The target is a HEAT repeat domain-containing protein from Cytophagales.

Target sequence: MKQIQTLLFFFLFMIDFASTPVSAQSTSDALRNQCLQELRTVLKTEQEWIKVHAAEYLLWIGEPAGVQEVYLEELRQFEKKSPYRIGIWRVLAQASTTPAEKKKWTDQIAAAFADPNGTDRIHAAETLAKLGISPTTVDPEATRKALAGDNRALSLYTLWGATLSDAKSAPANRQKFLDLALARSEETAPRKLGAFIIRRLGGLTTAEWNRLAEAALSEPVSSGLQLNLVHAALVTASPKARQSEPYRLLRIKMLAAKASPALGDQLELATALSEKGIAADLPVLVPMLKHENADVRAGAAYAILKITAKKE

Starting minibinder: MRFFFDSDEERRFEREVERLLRRFSPGEQRRIRREIFDELNEYSSMDRHVVDALYMSLLDKIRRRR

A model of the two together, with the target as the first chain:
């Protein structure tokens, strides 16, 4: 059964490249080397959060060489620069080879989250959640205060992180984030935040996914967040949902972003394809390696590397 | 680059700021705009979804301001 599906996949892949005599495998190797070189160049030449993204992409694809050294130098120069210090600690935590080393850096992020006077609490809360670290387990009192407080963005990121250690509340918390993302009466920024958190949490029921998919397909382009909802729906789709007509339409919507002049749409496309892209998407990503913006180039390089990763 | 997002998103944020500022005097409006600009200038580049959270936080601060 899997062997038949594998043969059909290879057959379709070879048909897709029938107009080019070059072997798909040898072209893929050269393309992968180009993408790795692009990530190394972005790491070397860019600054702050674009540099962080390139460092993280290298770590995530298993190419950590030199990343820790670069970020120890960033730490020496910028250890007190908020909010960039959160990104520095985030890279160093992920580059760490021992639990004690990792804990050193995640403790710094936790302290920034807990500081009621800190200017980078929102970054810290988001970073803890992205690293899979529940703020509840790190500092229960700071978490309670953040959840009860009047900083709505901090409360939402803290709730996302707290959900990671609270399976009992997770269904209700996901519903809260989904309701936020889909609330047409709500401002764009909170809705985008809701869509992002839903994308990261996943675990949607069939009914919840159907709500998200329908809302994403019907979201007015003029709202500026249609692709955020589309991205969330693509990532959270179950294997069964990936075979559905709504999923096919969502992919069409996302891929149309290749023609968008908006930087944010280009970045959303690269990120979505790094998570759910397929070999047929490579012609969309390859031109993005020439984009004027380094974050788009790095994101596209990472997406290509994810799609072309060897499968046995 | 100074921004992680497109000009449409920045324009939406600016429009909402201007809407919220209408209840303040012209002098206070200038002071609030400078405070927002200074806070945003701490970011030479950033993760796009953190920018949305920062916009949300900045708008909430304006709403609560006396």
């Amino acid at each position: 059964m899997k062997q038949i599906q594998t043969l059909l996949f290879f057959f379709l892949f070879m048909i897709d490249f029938a107009s080019t005599p070059v072997s798909a495998q040898s072209t893929s190797d050269a393309l992968r080397n180009q993408c790795l070189q692009e990530l190394r160049t972005v790491l070397k030449t860019e600054q702050e959060w674009i540099k962080v993204h390139a460092a993280e992409y290298l770590l995530w694809i298993g190419e950590p060489a030199g990343v820790q050294e670069v970020y120890l130098e960033e730490l020496r120069q910028f250890e007190k620069k908020s909010p960039y210090r959160i990104g520095i600690w985030r890279v160093l935590a992920q580059a760490s080879t021992t639990p004690a080393e990792k804990k050193k850096w995640t403790d710094q992020i936790a302290a920034a989250f807990a500081d009621p006077n800190g200017t980078d609490r929102i970054h810290a809360a988001e970073t803890l959640a992205k690293l899979g670290i529940s703020p509840t387990t790190v500092d229960p009192e700071a978490t309670r205060k953040a959840l009860a407080g009047d900083n709505r963005a901090l409360s939402l990121y803290t709730l996302w992180g707290a959900t990671l250690s609270d399976a009992k509340s997770a269904p209700a918390n996901r519903q809260k984030f989904l309701d936020l993302a889909l609330a047409r009466s709500e401002e764009t920024a909170p809705r985008k935040l809701g869509a992002f958190i839903i994308r990261r949490l996943g675990g949607l029921t069939t009914a919840e996914w159907n709500r998200l998919a329908e809302a994403a397909l019907s979201e007015p382009v003029s709202s500026g967040l249609q692709l955020n909802l589309v991205h969330a729906a693509l990532v959270t789709a179950s294997p069964k949902a990936r075979q559905s007509e709504p999923y096919r339409l969502l992919r069409i919507k996302m891929l149309a972003a290749k023609a968008s002049p908006a930087l944010g749409d280009q970045l959303e496309l690269a990120t979505a394809l790094s998570e759910k892209g397929i070999a047929a998407d490579l012609p969309v990503l390859v031109p993005m390696l020439k984009h004027e913006n380094a974050d788009v180039r790095a994101g596209a390089a990472y997406a290509i590397l994810k799609i072309t990763a060897k499968k046995e | 680059m100074r921004f992680f997002f497109d000009s449409d998103e920045e324009r939406r944020f600016e429009r909402e700021v201007e809407r919220l500022l209408r209840r303040f005097s012209p002098g206070e409006q200038r002071r609030i705009r400078r405070e927002i600009f200074d806070e945003l200038n701490e970011y030479s580049s950033m993760d796009r979804h953190v920018v949305d959270a920062l916009y949300m936080s900045l708008l909430d601060k304006i709403r609560r301001r006396r």

All the structures and binding outcomes here are computed predictions, and none has been measured.

We begin with V50W/D60E, both in the binder's third helix. Val50 rests against the target's His123 and Glu126, while Asp60 grazes its Arg152. This variant ranks far worse than the start, which remains the current lead. No reliable bound structure emerges. Tryptophan may be too bulky here, but we cannot separate the two changes.

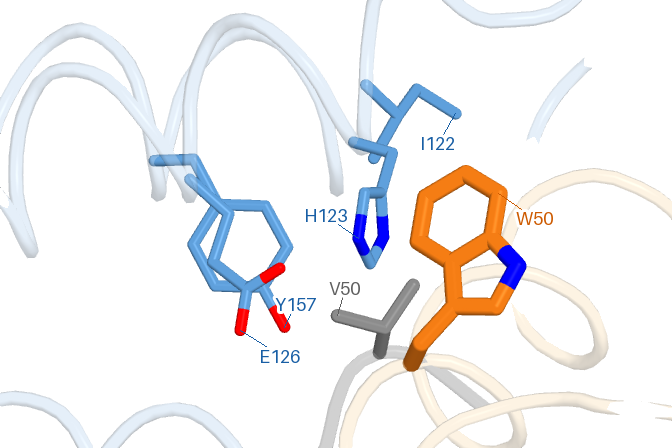
V50W, with the old side chain in gray, the new one in orange, and target residues Ile122, His123, Glu126 and Tyr157 in blue. In every panel, a dashed line is a polar contact in that particular model; some don't hold up in repeat predictions, and the text doesn't count them.

Next comes E16D/M56V. Glu16, in the first helix, lies against the target's similarly charged Glu187; Met56, in the third, touches target Arg152, Ala153, Leu156 and Pro190. The pair ranks better and becomes the current lead. Asp16 stays near Glu187 without pressing on it, Val56 trades Leu156 for Ala189, and binder Asp60 gains a salt bridge to Arg152. Eased repulsion or a neater fit could each contribute.

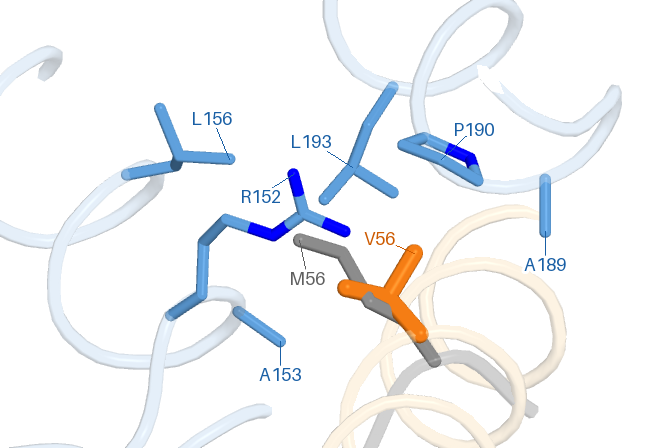
M56V among target Arg152, Ala153, Leu156, Ala189 and Pro190.

Now take D16T/S45N. Asp16 sits near target Glu187, and Ser45, in a binder loop, hydrogen-bonds to target Glu48. The ranking hardly moves, so we keep the current lead. Thr16 forms a hydrogen bond to Glu187, while Asn45 touches Glu48 without one; perhaps gain and loss cancel.

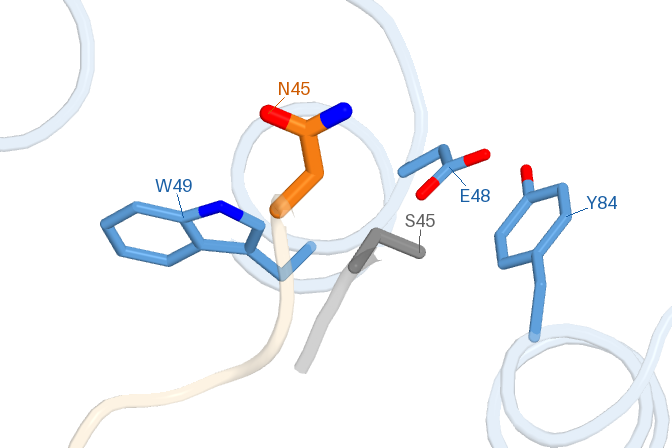
S45N beside target Glu48, Trp49 and Tyr84.

L59A shortens a third-helix leucine that only brushes target Glu187. It is inferior by the score. Alanine brushes the same residue, so the contacts offer no clear explanation.

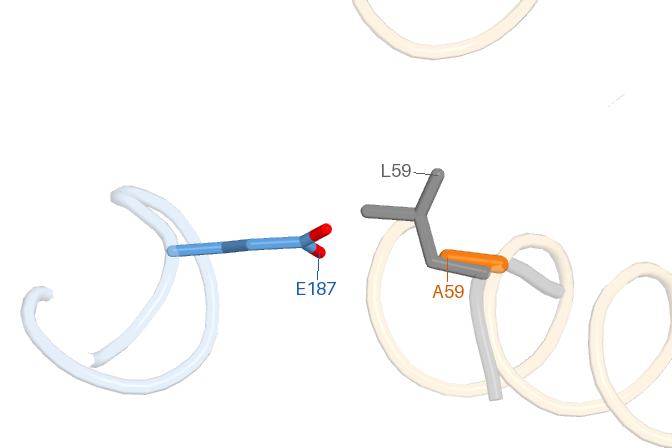
L59A beside target Glu187.

D16R/R64E reverses two charges. Asp16 faces target Glu187, and third-helix Arg64 lies against target Asp150, hydrogen-bonding to its backbone. Together the changes are predicted to destabilize the complex. Arg16 makes a salt bridge with Glu187, but Glu64 loses the hydrogen bond and puts one acid beside another, which probably outweighs that gain.

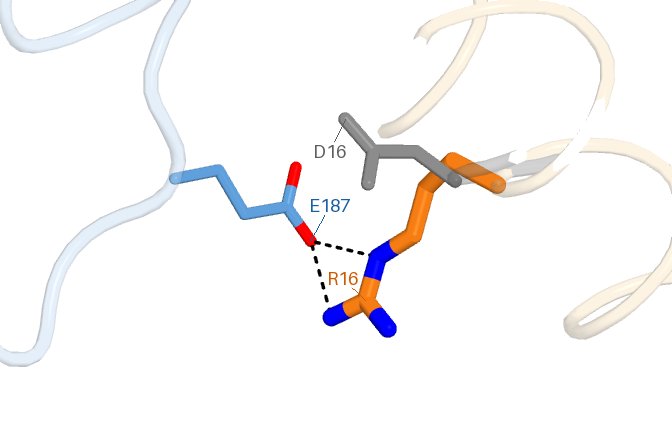
D16R facing target Glu187.

With D16F/V56F, aromatic rings replace the aspartate near target Glu187 and the valine nestled among target Arg152, Ala153, Ala189 and Pro190. The result ranks far worse, and the binder cannot be placed with confidence. Crowding at position 56 is plausible, though Phe16 may share the blame.

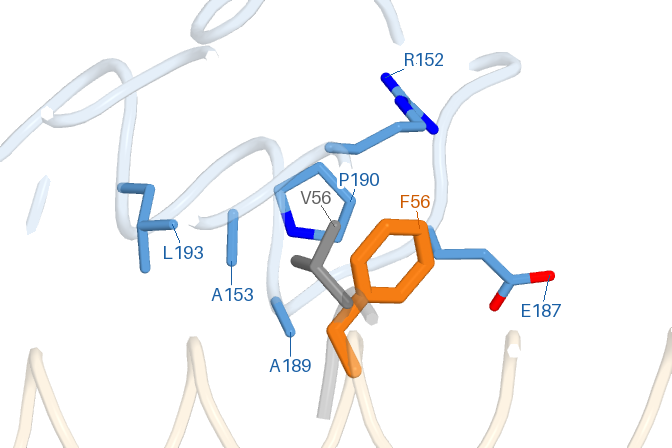
V56F among target Arg152, Ala153, Ala189 and Pro190.

D52E lengthens a third-helix acid that touches target Lys192 and Leu193. By the score it is about level with the current lead, and it is not kept. Glu52 loses Leu193 but still meets Lys192, suggesting that either acid suits this positively charged neighbor.

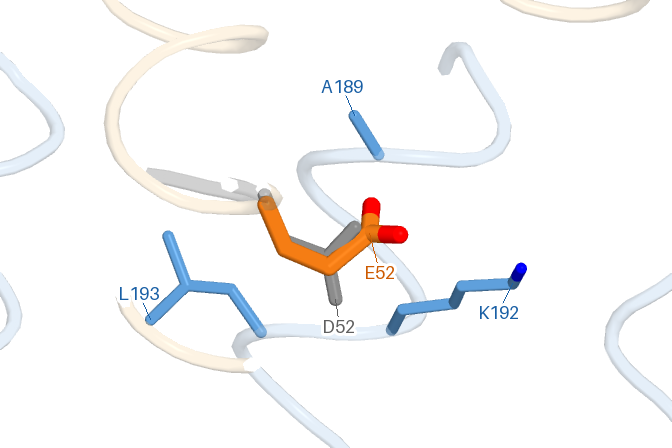
D52E near target Ala189, Lys192 and Leu193.

V50W/V56A enlarges the valine against target His123 and shrinks the one against target Ala153 and Pro190. This variant is far inferior by the score, with no dependable pose to inspect. Both variants carrying Trp50 have now fared badly, which points toward excess bulk there, although Ala56 might also leave a gap.

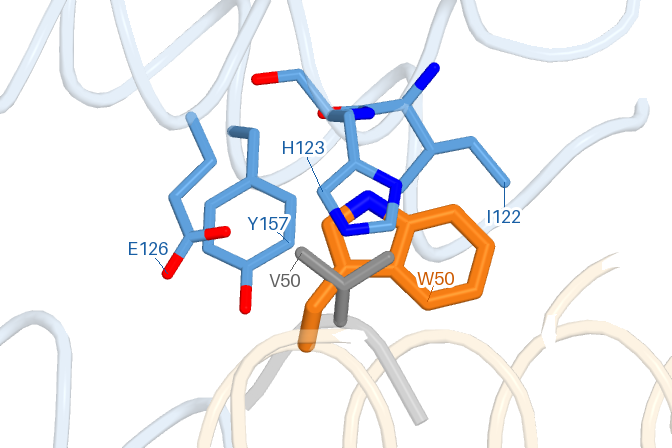
V50W near target Ile122, His123, Glu126 and Tyr157.

What about V50G, which removes the side chain resting on target His123? It ranks about the same, and the current lead stands. Glycine only skims target His123, Glu126 and Tyr157, so the valine's packing seems to contribute little.

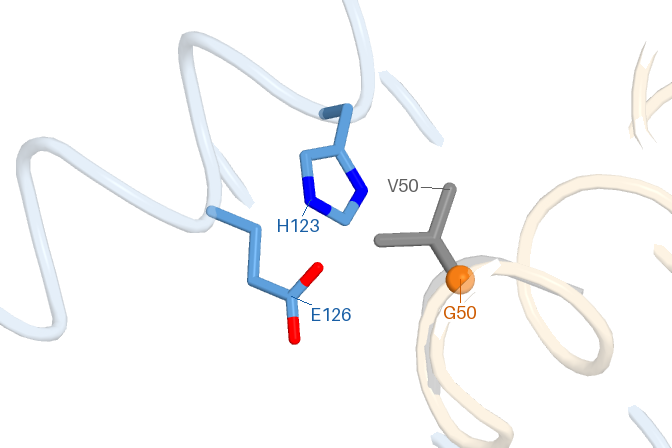
V50G beside target His123 and Glu126.

S57N alters a third-helix serine that scarcely reaches target Asn151 and Ala153. The change is predicted to stabilize the complex, and we carry it forward. Asn57 hydrogen-bonds to Asn151 and to the target backbone at Arg152 and Ala153, while also resting against Ala153. Its longer side chain, with an amide that both donates and accepts hydrogen bonds, apparently spans a gap that serine cannot.

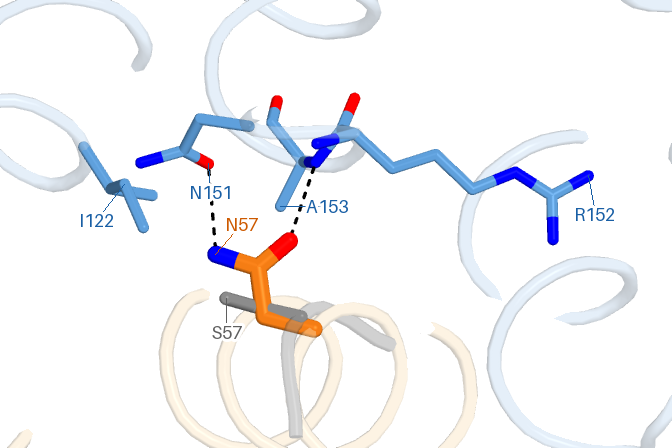
S57N with target Asn151, Arg152 and Ala153.

Consider D47Q/V56W. Asp47, in the binder loop, touches target Trp49, hydrogen-bonds to His53 and forms a salt bridge with Arg90, despite the nearby acid Glu126. Val56 sits against target Ala153 and Pro190. The variant ranks far worse and yields no trustworthy pose. Lost charge pairing and an oversized ring are both reasonable suspects.

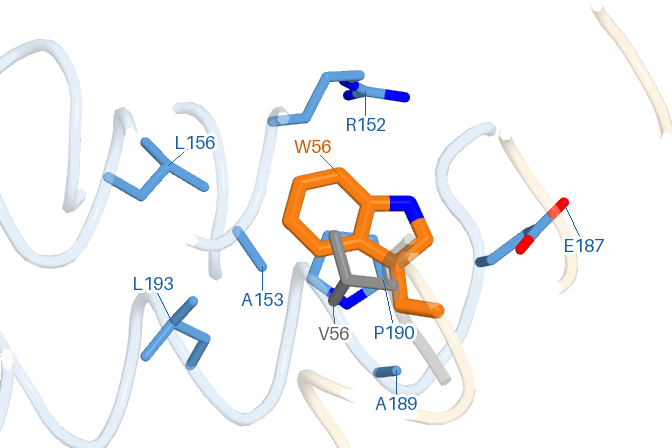
V56W among target Arg152, Ala153, Ala189 and Pro190.

L20Y replaces a first-helix leucine in faint contact with target Glu187. It proves inferior by the score. Tyr20 hydrogen-bonds to Glu187, but binder Arg63 loses its salt bridge to that residue, and binder Asp16 loses its bond to the backbone of target Thr188. The new interaction seems to displace more useful ones.

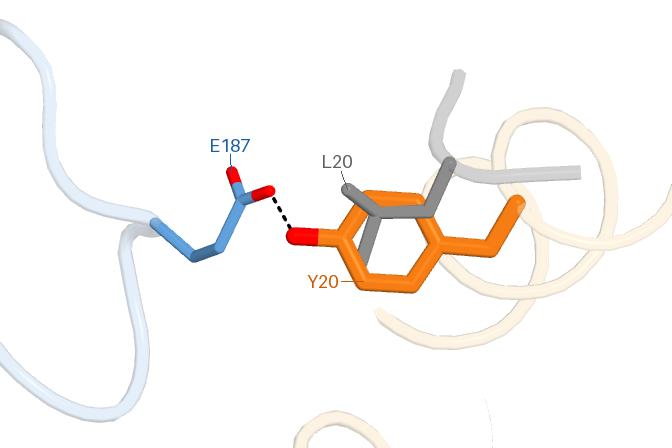
L20Y next to target Glu187.

In E9Y/M46I, the old residues are first-helix Glu9, salt-bridged to target Lys192, and loop Met46, against target His123. Predicted stability is essentially unchanged, and the pair is set aside. Tyr9 lies along target Thr188, Ala189 and Lys192, perhaps making up in packing for the lost salt bridge, while Ile46 keeps the His123 contact.

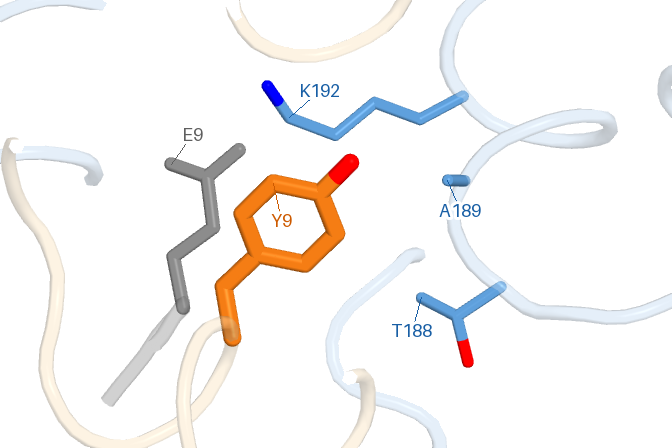
E9Y with target Thr188, Ala189 and Lys192.

D8K/D47A changes a first-helix aspartate that grazes target Ala262 and the loop aspartate that engages target Trp49, His53 and Arg90. This is predicted to destabilize the complex greatly. Although Lys8 gains a salt bridge to target Asp265, Ala47 retains only Trp49. Losing the carboxylate's bonds to His53 and Arg90 is the likelier cause.

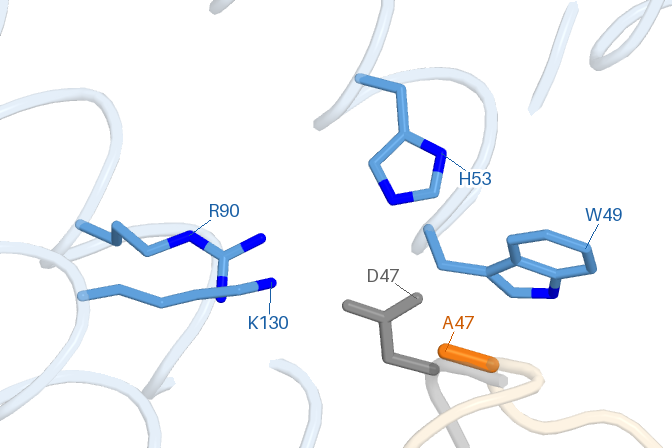
D47A among target Trp49, His53, Arg90 and Lys130.

M46I/V56L swaps hydrophobic residues at two sites, one against target His123 and the other among target Arg152, Ala153, Ala189 and Pro190. It ranks worse. Ile46 makes only light contact, Leu56 misses Ala189, and neighboring Asn57 loses its bonds to the target backbone. Since Ile46 was tolerated earlier, the longer leucine may be nudging the helix out of position.

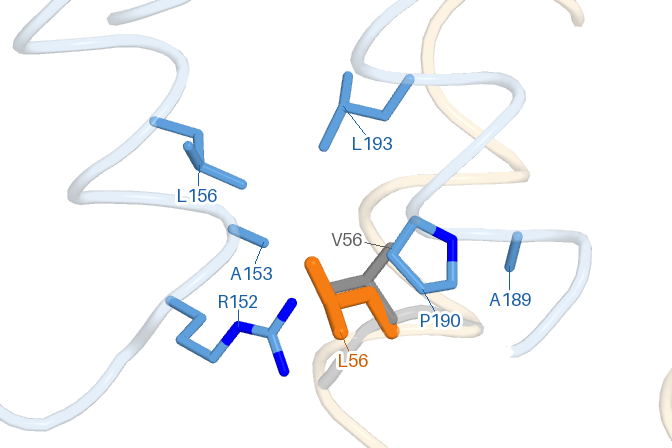
V56L among target Arg152, Ala153, Ala189 and Pro190.

S45G/M46I changes adjacent loop residues: Ser45 hydrogen-bonds through its backbone to target Trp49, and Met46 touches target His123. The variant is superior by the score and becomes the current lead. Both contacts persist, while binder His49 now meets target His53 and binder Tyr55 meets target Ala189. Glycine's flexibility may let the loop settle, but neither change is tested alone.

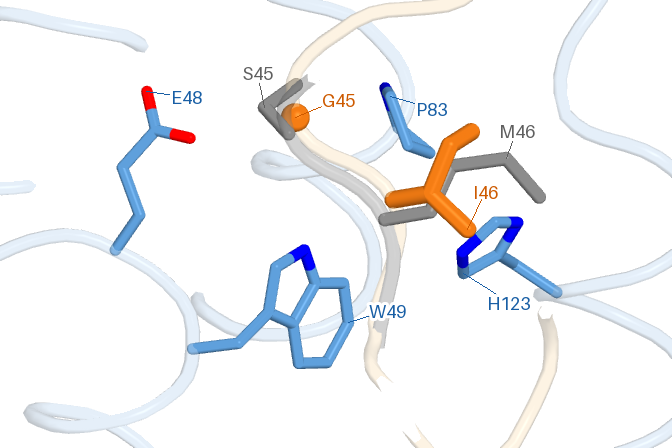
S45G/M46I beside target Glu48, Trp49, Pro83 and His123.

D47K reverses the charge of the loop residue that touches target Trp49 and bonds with His53, Arg90 and, through its backbone, His123. It ranks far worse. Lys47 keeps only Trp49, and binder Gly45, Ile46 and Arg48 lose contacts too. A long, positive side chain probably cannot settle near Arg90, which suggests that Asp47 anchors the whole loop.

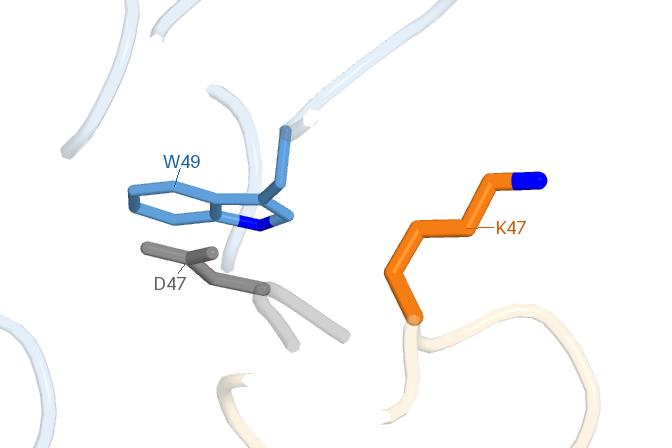
D47K near target Trp49, with the old binder laid onto the new pose.

The best design overall therefore carries E16D/S45G/M46I/V56 in place of Met56 and Asn57 in place of serine, or in full E16D/S45G/M46I/M56V/S57N. It ranks far better than the start and has a confidently predicted interface.

Final sequence: MRFFFDSDEERRFERDVERLLRRFSPGEQRRIRREIFDELNEYSGIDRHVVDALYVNLLDKIRRRR

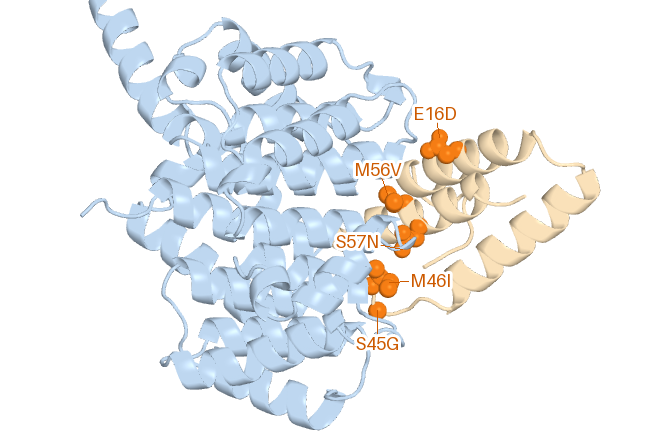
The final complex, with the target in pale blue, the binder in pale orange and side chains that differ from the start as orange spheres.

So what does this target want? The predictions favor an interface carried by the binder's third helix and the loop before it. In the loop, they favor aspartate at 47, paired with target Arg90 and His53, together with the combination of Gly45 and Ile46. On the helix, they favor a compact hydrophobic residue such as valine at 56 and an asparagine at 57 that reaches the target backbone. Arg63 and Arg64 suit the target's acidic Glu187 and Asp150, and leucine is preferred to alanine at 59.

They argue against removing or reversing the charge at 47 and, on the evidence of paired changes, against tryptophan at 50, leucine or aromatic rings at 56, and an acid at 64. Extra bonds to target Glu187 bring no predicted benefit when existing interactions are lost in exchange.